Client: What is the target?

Consultant: It is a DUF5318 domain-containing protein from Acidithrix, possibly just one domain of it.

Client: The target sequence is: MERQSKIDISGVNERTVDFVLARRALLRAFGRGEVLKTEICDAQPELMRAALNLGKPKSSICPICRDTKLVSVYFAFGPKLPAHGRCLNSESEIDSILSRHIDAKVYEVEVCLNCKWNHLDRLLAPFVFGEESA

The starting binder, a nanobody, is: QVQLVESGGGLVQPGGSLRLSCAASRSLLRFFYAGWYRQAPGKERESVASHYVDGSTNYADSVKGRFTISRDNAKNTVYLQMNSLKPEDTAVYYCTTRGLMGESLSWGQGTQVTVSS

Modelled complex:
């Protein structure tokens, strides 16, 4: 059950989708030996650089290493944004993107700086009352 | 780096159907975007269908109602069901993904679709 929209990143109304069920399913598959560590601890160099330089500490611990706290990294994608995505470094920048780019999506990704575990935590998109399709 | 392998192309009569497959070397949950593009001879590559990680989809106007993009996470595969095919759908079809930080769109090698009497 994905949570319905609600919000509170910086006072901007936005639609939020979380991926807790997908994360749990992947970790169960890893525990059963159905997925290799190399398949899930596969953060690419650009993501690792973003996590190192712009990562925001989380209270939760890496589910693979079990000793290292995770960091969050935020990316924006949209038709009027760079094709490789734009890494964001503050709540005000997230708000700015969502306010200026009605068709943008911001992805919150957790990353382990130790073992390169990474997973999508949330997707944030602009909430536009009355609009049904973009 | 993700490897993408397209299959399912071929020669088909107008009005016919094909299903394209794109097998990915990494979990589909690693892609914020997966999609299909096509390129007809002498034309620029164009977007056909897009599938985002939140389940939302977009289609080119020329294929709406005829094409359906979907995915199968257990098989790490993205599909394009193409119905009511027309000669103007003739093109090489490419699967593509976008990873985190927007590393360049990753592309497969393409699969030829030819719609002809």

Where is the site?

Consultant: It spans target helices carrying Leu26, Glu46 and Leu47, strands carrying Phe75, Phe77, Tyr107 and Leu120, and loops around Asp42 and His84. Numbering is sequential along each chain, with no antibody scheme. All structures and binding effects here are inferred by computation, not observed.

Client: Starting from that baseline, what does R30T do in the binder's CDR1?

Consultant: Arg30 has no assignable contacts, since the starting design lacks a reliable pose. The candidate is less likely to bind, by the model, and is dropped. Its pose is also uncertain, so contacts offer no explanation.

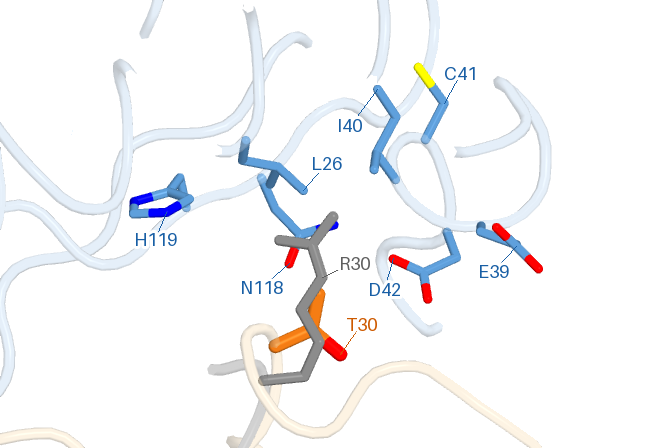
R30T is shown near target Leu26, Ile40 and Asp42, with the old side chain gray, the new one orange and target residues blue. Each close-up shows one of several predicted models, with close polar atoms joined by dashes; the description keeps to bonds found in a majority of the models.

Client: And G99K/E103R in CDR3?

Consultant: Neither original residue has dependable contacts. This candidate is far superior by the score and becomes the baseline. Lys99 forms a salt bridge with target Asp42 and rests against Gln44. Arg103 pairs with target Glu46 and lies against His84, though near the like-charged Arg49. Positive charge probably suits this acidic patch, but neither substitution is isolated.

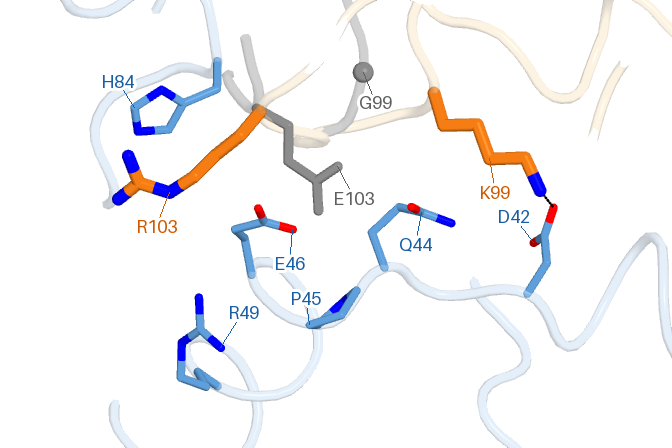
G99K/E103R is shown with target Asp42, Gln44, Glu46, Arg49 and His84.

Client: What about R98K/M101T, also in CDR3?

Consultant: Arg98 touches target Ala83 and hydrogen-bonds to its backbone, while Met101 sits against target Leu47 and Phe75. By the model, the candidate is far less likely to bind, so the baseline stays. No reliable pose remains. Shorter side chains may weaken both footholds, though their effects cannot be separated.

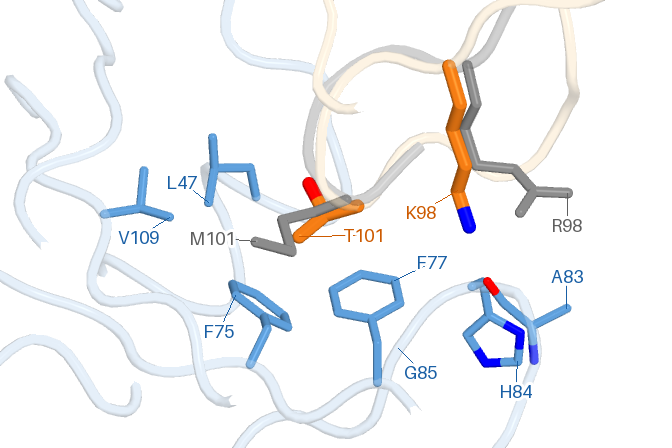
R98K/M101T is shown with target Leu47, Phe75 and Ala83.

Client: Suppose the pair is L100F/M101T?

Consultant: Leu100 contacts target Val109 and Leu120, and Met101 meets Leu47 and Phe75. The candidate is superior by the score, and both substitutions carry forward. Phe100 keeps leucine's partners and adds target Leu47, Phe75, Phe77 and Tyr107. Thr101 keeps methionine's, while binder Arg103 stops packing against Glu46. The aromatic ring plausibly fills this hydrophobic surface better, though it is not tested alone.

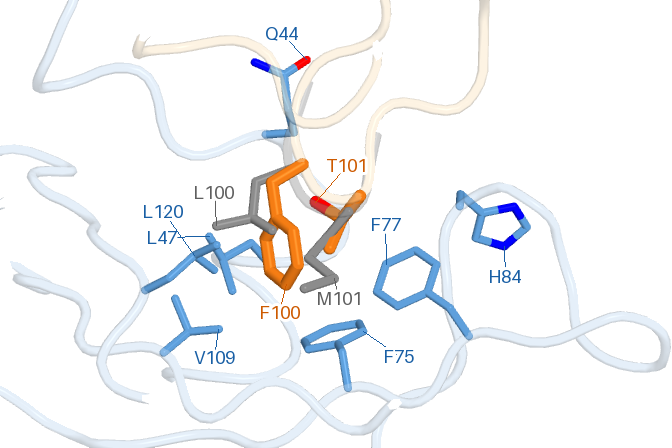
L100F/M101T is shown with target Leu47, Phe75, Phe77, Val109 and Leu120.

Client: What happens with L29K in CDR1?

Consultant: Leu29 only grazes target Leu26. The model makes this candidate more likely to bind, and it becomes the baseline. Lys29 has no steady partner, but the pose shifts. Binder Phe32 gains target Phe75, Val109 and Leu120, while binder Arg26 and Arg30 lose contacts with target Glu39, and Arg30 also leaves Leu26. The benefit appears indirect.

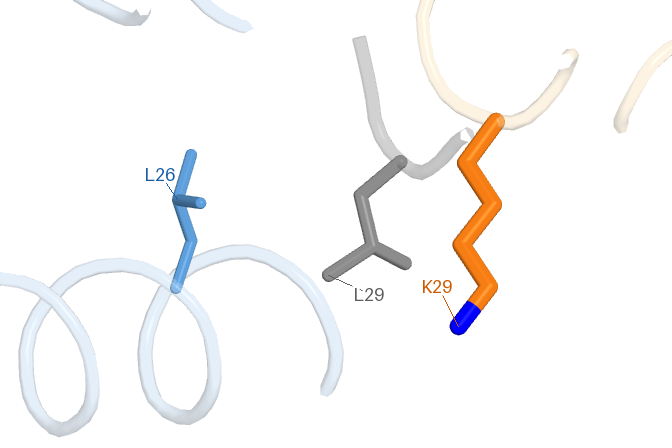
L29K is shown beside target Leu26.

Client: And Y33E in the same loop?

Consultant: Tyr33 lies against target Phe77 and hydrogen-bonds to the backbone of Ala83. This candidate is superior by the score and is kept. Glu33 makes no lasting contact, and the pose moves again. Binder Arg30 regains target Leu26 and bonds to the Glu39 and Ile40 backbones, but loses a hydrogen bond to Asn118. Binder Phe32 leaves Phe75 and Val109. This mixed exchange does not clearly explain the gain.

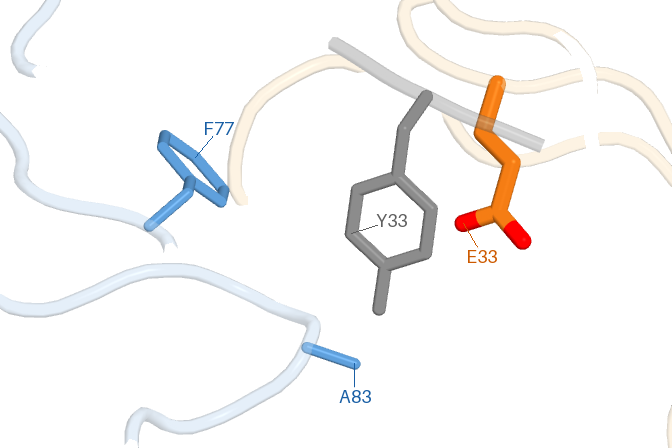
Y33E is shown with target Phe77 and Ala83.

Client: How does R30K/R98K compare?

Consultant: Arg30 contacts target Leu26 and Ile40, forms a salt bridge with Asp42, and bonds to the backbones of Glu39, Ile40 and Asn118. Arg98 rests on target Ala83. The candidate is inferior by the score and is set aside. Lys30 keeps the packing, salt bridge and Asn118 bonding but loses the other backbone bonds, and Lys98 hardly reaches Ala83. Either loss could matter.

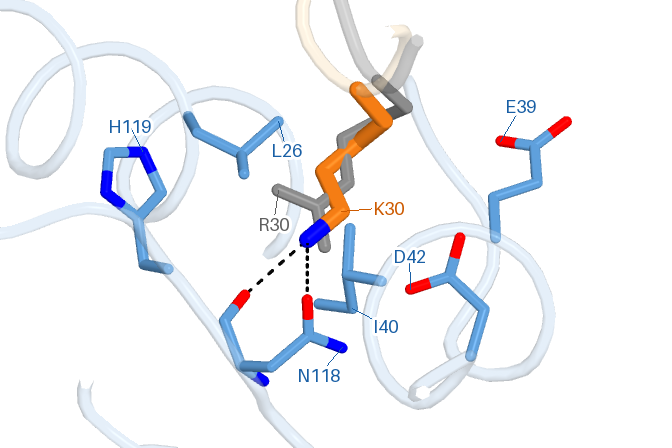
R30K is shown with target Leu26, Glu39, Ile40, Asp42 and Asn118.

Client: What about R30L alone?

Consultant: It replaces the same arginine, with its Asp42 salt bridge and backbone bonds. By the model, binding is far less likely, and the baseline holds. The pose becomes unreliable. Leucine offers neither charge nor side-chain hydrogen bonds, suggesting that hydrophobic packing is insufficient here.

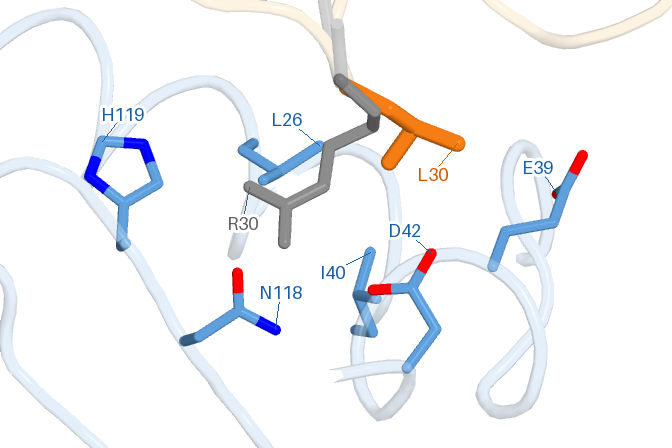
R30L is shown with target Leu26, Ile40, Asp42 and Asn118.

Client: And R26A/S56R/T101A/G102N, across all three CDRs?

Consultant: Binder Arg26 brushes target Glu39, Ser56 hydrogen-bonds to target Lys105, Thr101 contacts Leu47 and Phe75, and Gly102 skims Gln44 and His84. The candidate is far inferior by the score and is discarded. Ala26 has no steady contact, and Arg56 only brushes Lys105 and Tyr107. Ala101 adds target Glu46, and Asn102 meets Gln44. Binder Asp54 gains a bond to Tyr107 but leaves Leu123, while binder Arg30 loses Glu39 and Arg98 loses Ala83. Placing arginine near a lysine may hurt, but no single cause is established.

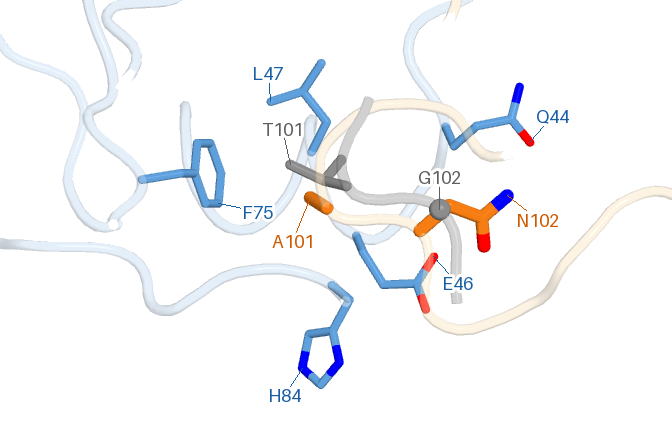
T101A/G102N is shown with target Gln44, Glu46, Leu47 and Phe75.

Client: What does L28I/G102A do?

Consultant: Leu28 in CDR1 has no steady partner, and Gly102 skims target Gln44 and His84. The candidate is about level by the score, so the baseline remains. Ile28 also lacks a partner. Ala102 settles against Gln44, while binder Arg30 loses its Ile40 backbone bond. A methyl group seems tolerable at 102.

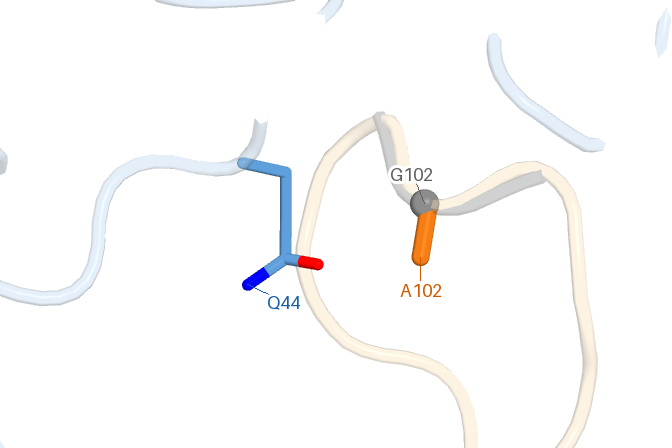
G102A is shown beside target Gln44.

Client: And R30K/G102A?

Consultant: Arg30 holds its network around target Asp42, and Gly102 has only those glancing contacts. This candidate is about as likely to bind, by the model, and is not adopted. Lys30 retains Leu26, Ile40, Asp42 and the Asn118 backbone, and Ala102 meets Gln44. Lysine appears acceptable at 30, which points toward R98K in the earlier R30K/R98K setback without proving it.

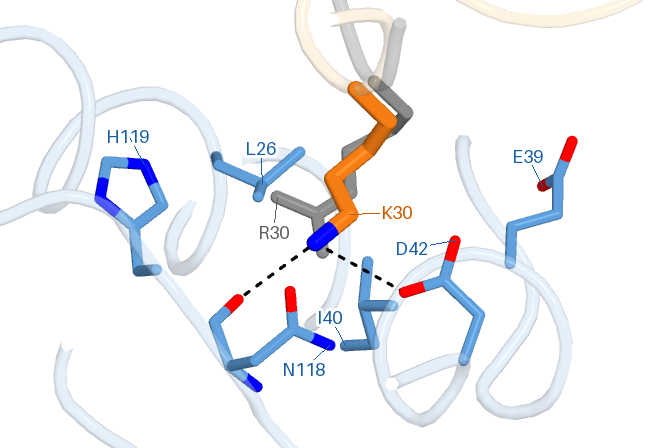
R30K is shown with target Leu26, Ile40, Asp42 and Asn118.

Client: What about K29S?

Consultant: Lys29 has no steady target contact. By the score, the candidate is essentially unchanged, and the baseline stays. Ser29 has no partner either, so the earlier gain may reflect removing leucine more than adding charge.

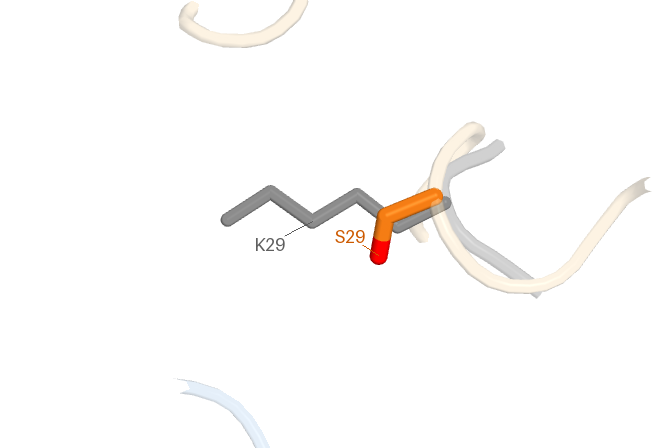
K29S is shown with no target residue close enough to be drawn.

Client: How does Y52R/G55K fare in CDR2?

Consultant: Neither Tyr52 nor Gly55 touches the target consistently. The model rates this candidate far less likely to bind, and it is dropped. Arg52 reaches target Phe77, while Lys55 finds no partner. Target Tyr107 gains binder Asp54 but loses binder Val53. Added positive charge or the loss of a flexible glycine may disturb the loop, but the contacts leave so large a drop unexplained.

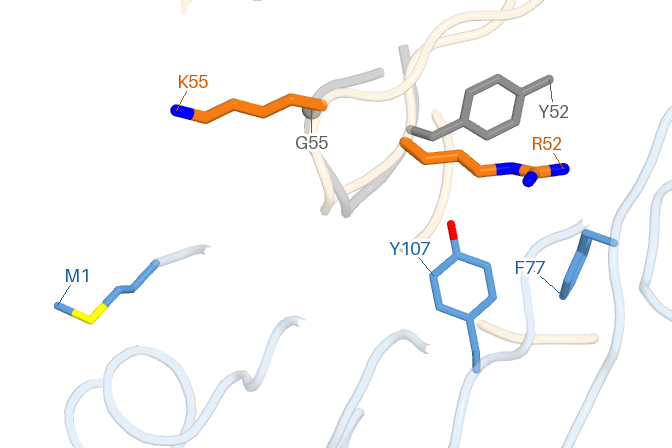
Y52R/G55K is shown with target Phe77 and Tyr107.

Client: And V53I?

Consultant: Val53 nestles against target Tyr107 and Leu120. The two designs are comparable by the score, so valine stays. Ile53 has the same partners, suggesting that either branched hydrophobic side chain serves.

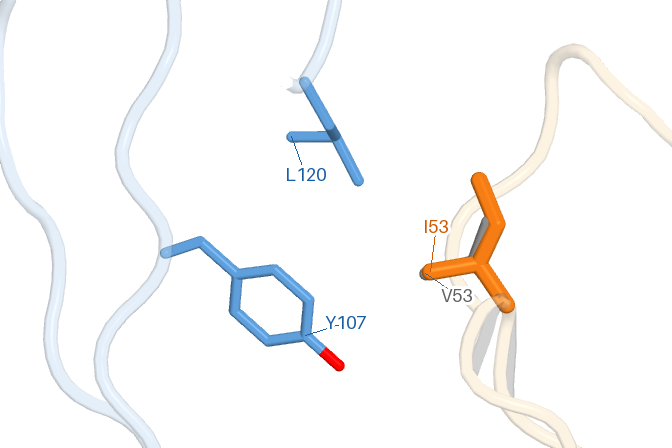
V53I is shown with target Tyr107 and Leu120.

Client: What does R30K/F31I/A34V/T101N do?

Consultant: Arg30 has its salt bridge and backbone bonds, Phe31 and Ala34 lack steady partners, and Thr101 contacts target Leu47 and Phe75. The candidate is more likely to bind, by the model, and becomes the baseline. Asn101 lies against target Gln44, Glu46 and Phe75, hydrogen-bonding to Glu46 and the Leu47 and His84 backbones. Lys30 keeps Asp42 and bonds to Ile40 and Asn118, while Ile31 and Val34 lack partners. Binder Lys29 gains target Leu26 and Ala29, and Lys99 leaves Gln44. Asparagine's amide may suit this polar rim, although the credit belongs to the set.

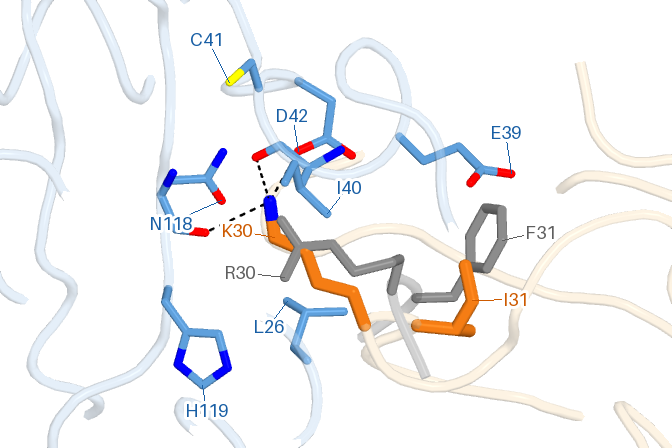
R30K/F31I is shown with target Leu26, Ile40, Asp42 and Asn118.

Client: And K29R/F32D/S56N/N101Q?

Consultant: Lys29 contacts target Leu26 and Ala29, Phe32 meets Phe77 and Tyr107, Ser56 bonds to Lys105, and Asn101 holds its new network. By the score, this candidate is far inferior, and it is not kept. No dependable pose survives. Aspartate probably suits the aromatic patch poorly, and glutamine may overreach, but neither is isolated.

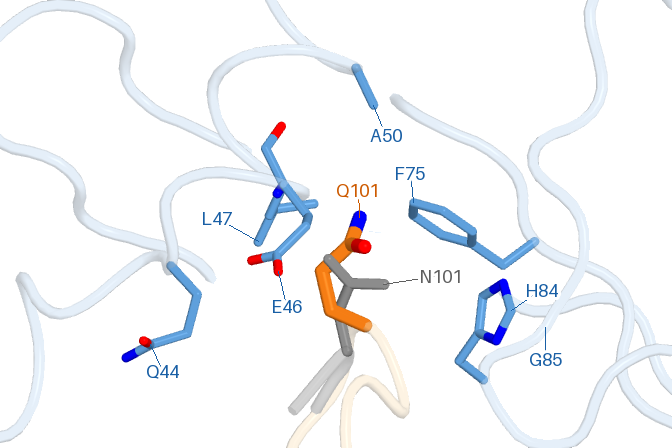
N101Q is shown with target Gln44, Glu46, Leu47, Phe75 and His84.

Client: What about G102L?

Consultant: Gly102 lightly touches target Gln44 and His84. The candidate is far less likely to bind, by the model, so glycine stays. Leu102 presses on Gln44, and neighbouring binder Asn101 loses its packing and hydrogen bond with target Glu46. Since alanine seemed tolerable, bulk is the likely problem.

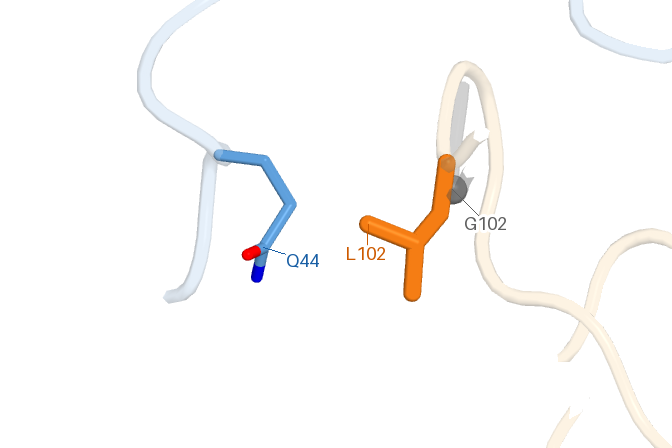
G102L is shown beside target Gln44.

Client: Which design is best overall?

Consultant: The one carrying L29K/R30K/F31I/Y33E/A34V/G99K/L100F/M101N/E103R. It is far superior to the start by the score, with a confidently predicted interface.

Its sequence is: QVQLVESGGGLVQPGGSLRLSCAASRSLKKIFEVGWYRQAPGKERESVASHYVDGSTNYADSVKGRFTISRDNAKNTVYLQMNSLKPEDTAVYYCTTRKFNGRSLSWGQGTQVTVSS

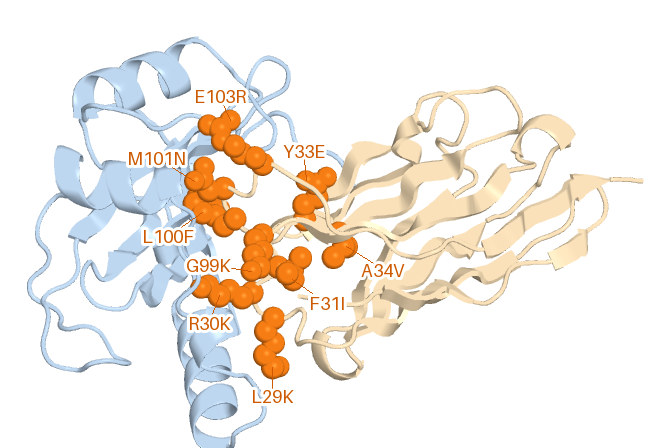
The final complex shows the target in pale blue, the binder in pale orange and the side chains that differ from the start as orange spheres.

Client: So what does this target want from a binder?

Consultant: The predictions favor a hydrophobic centre with charged and polar edges. Binder Phe100 covers the surface around target Phe75, Tyr107 and Leu120, supported by aromatic Phe32 and valine or isoleucine at 53. The target's acidic edge suits positive side chains: lysine or arginine at binder 30 and Lys99 for Asp42, Arg103 for Glu46, and Arg26 for Glu39. Binder Asn101 supplies hydrogen bonds, Arg98 rests on target Ala83, and Asp54 and Ser56 engage target Lys105.

They disfavor leucine or threonine at binder 30 and bulk at 102. Less certainly, because these come only in combinations, they argue against lysine at 98, aspartate at 32 and extra positive charge in CDR2.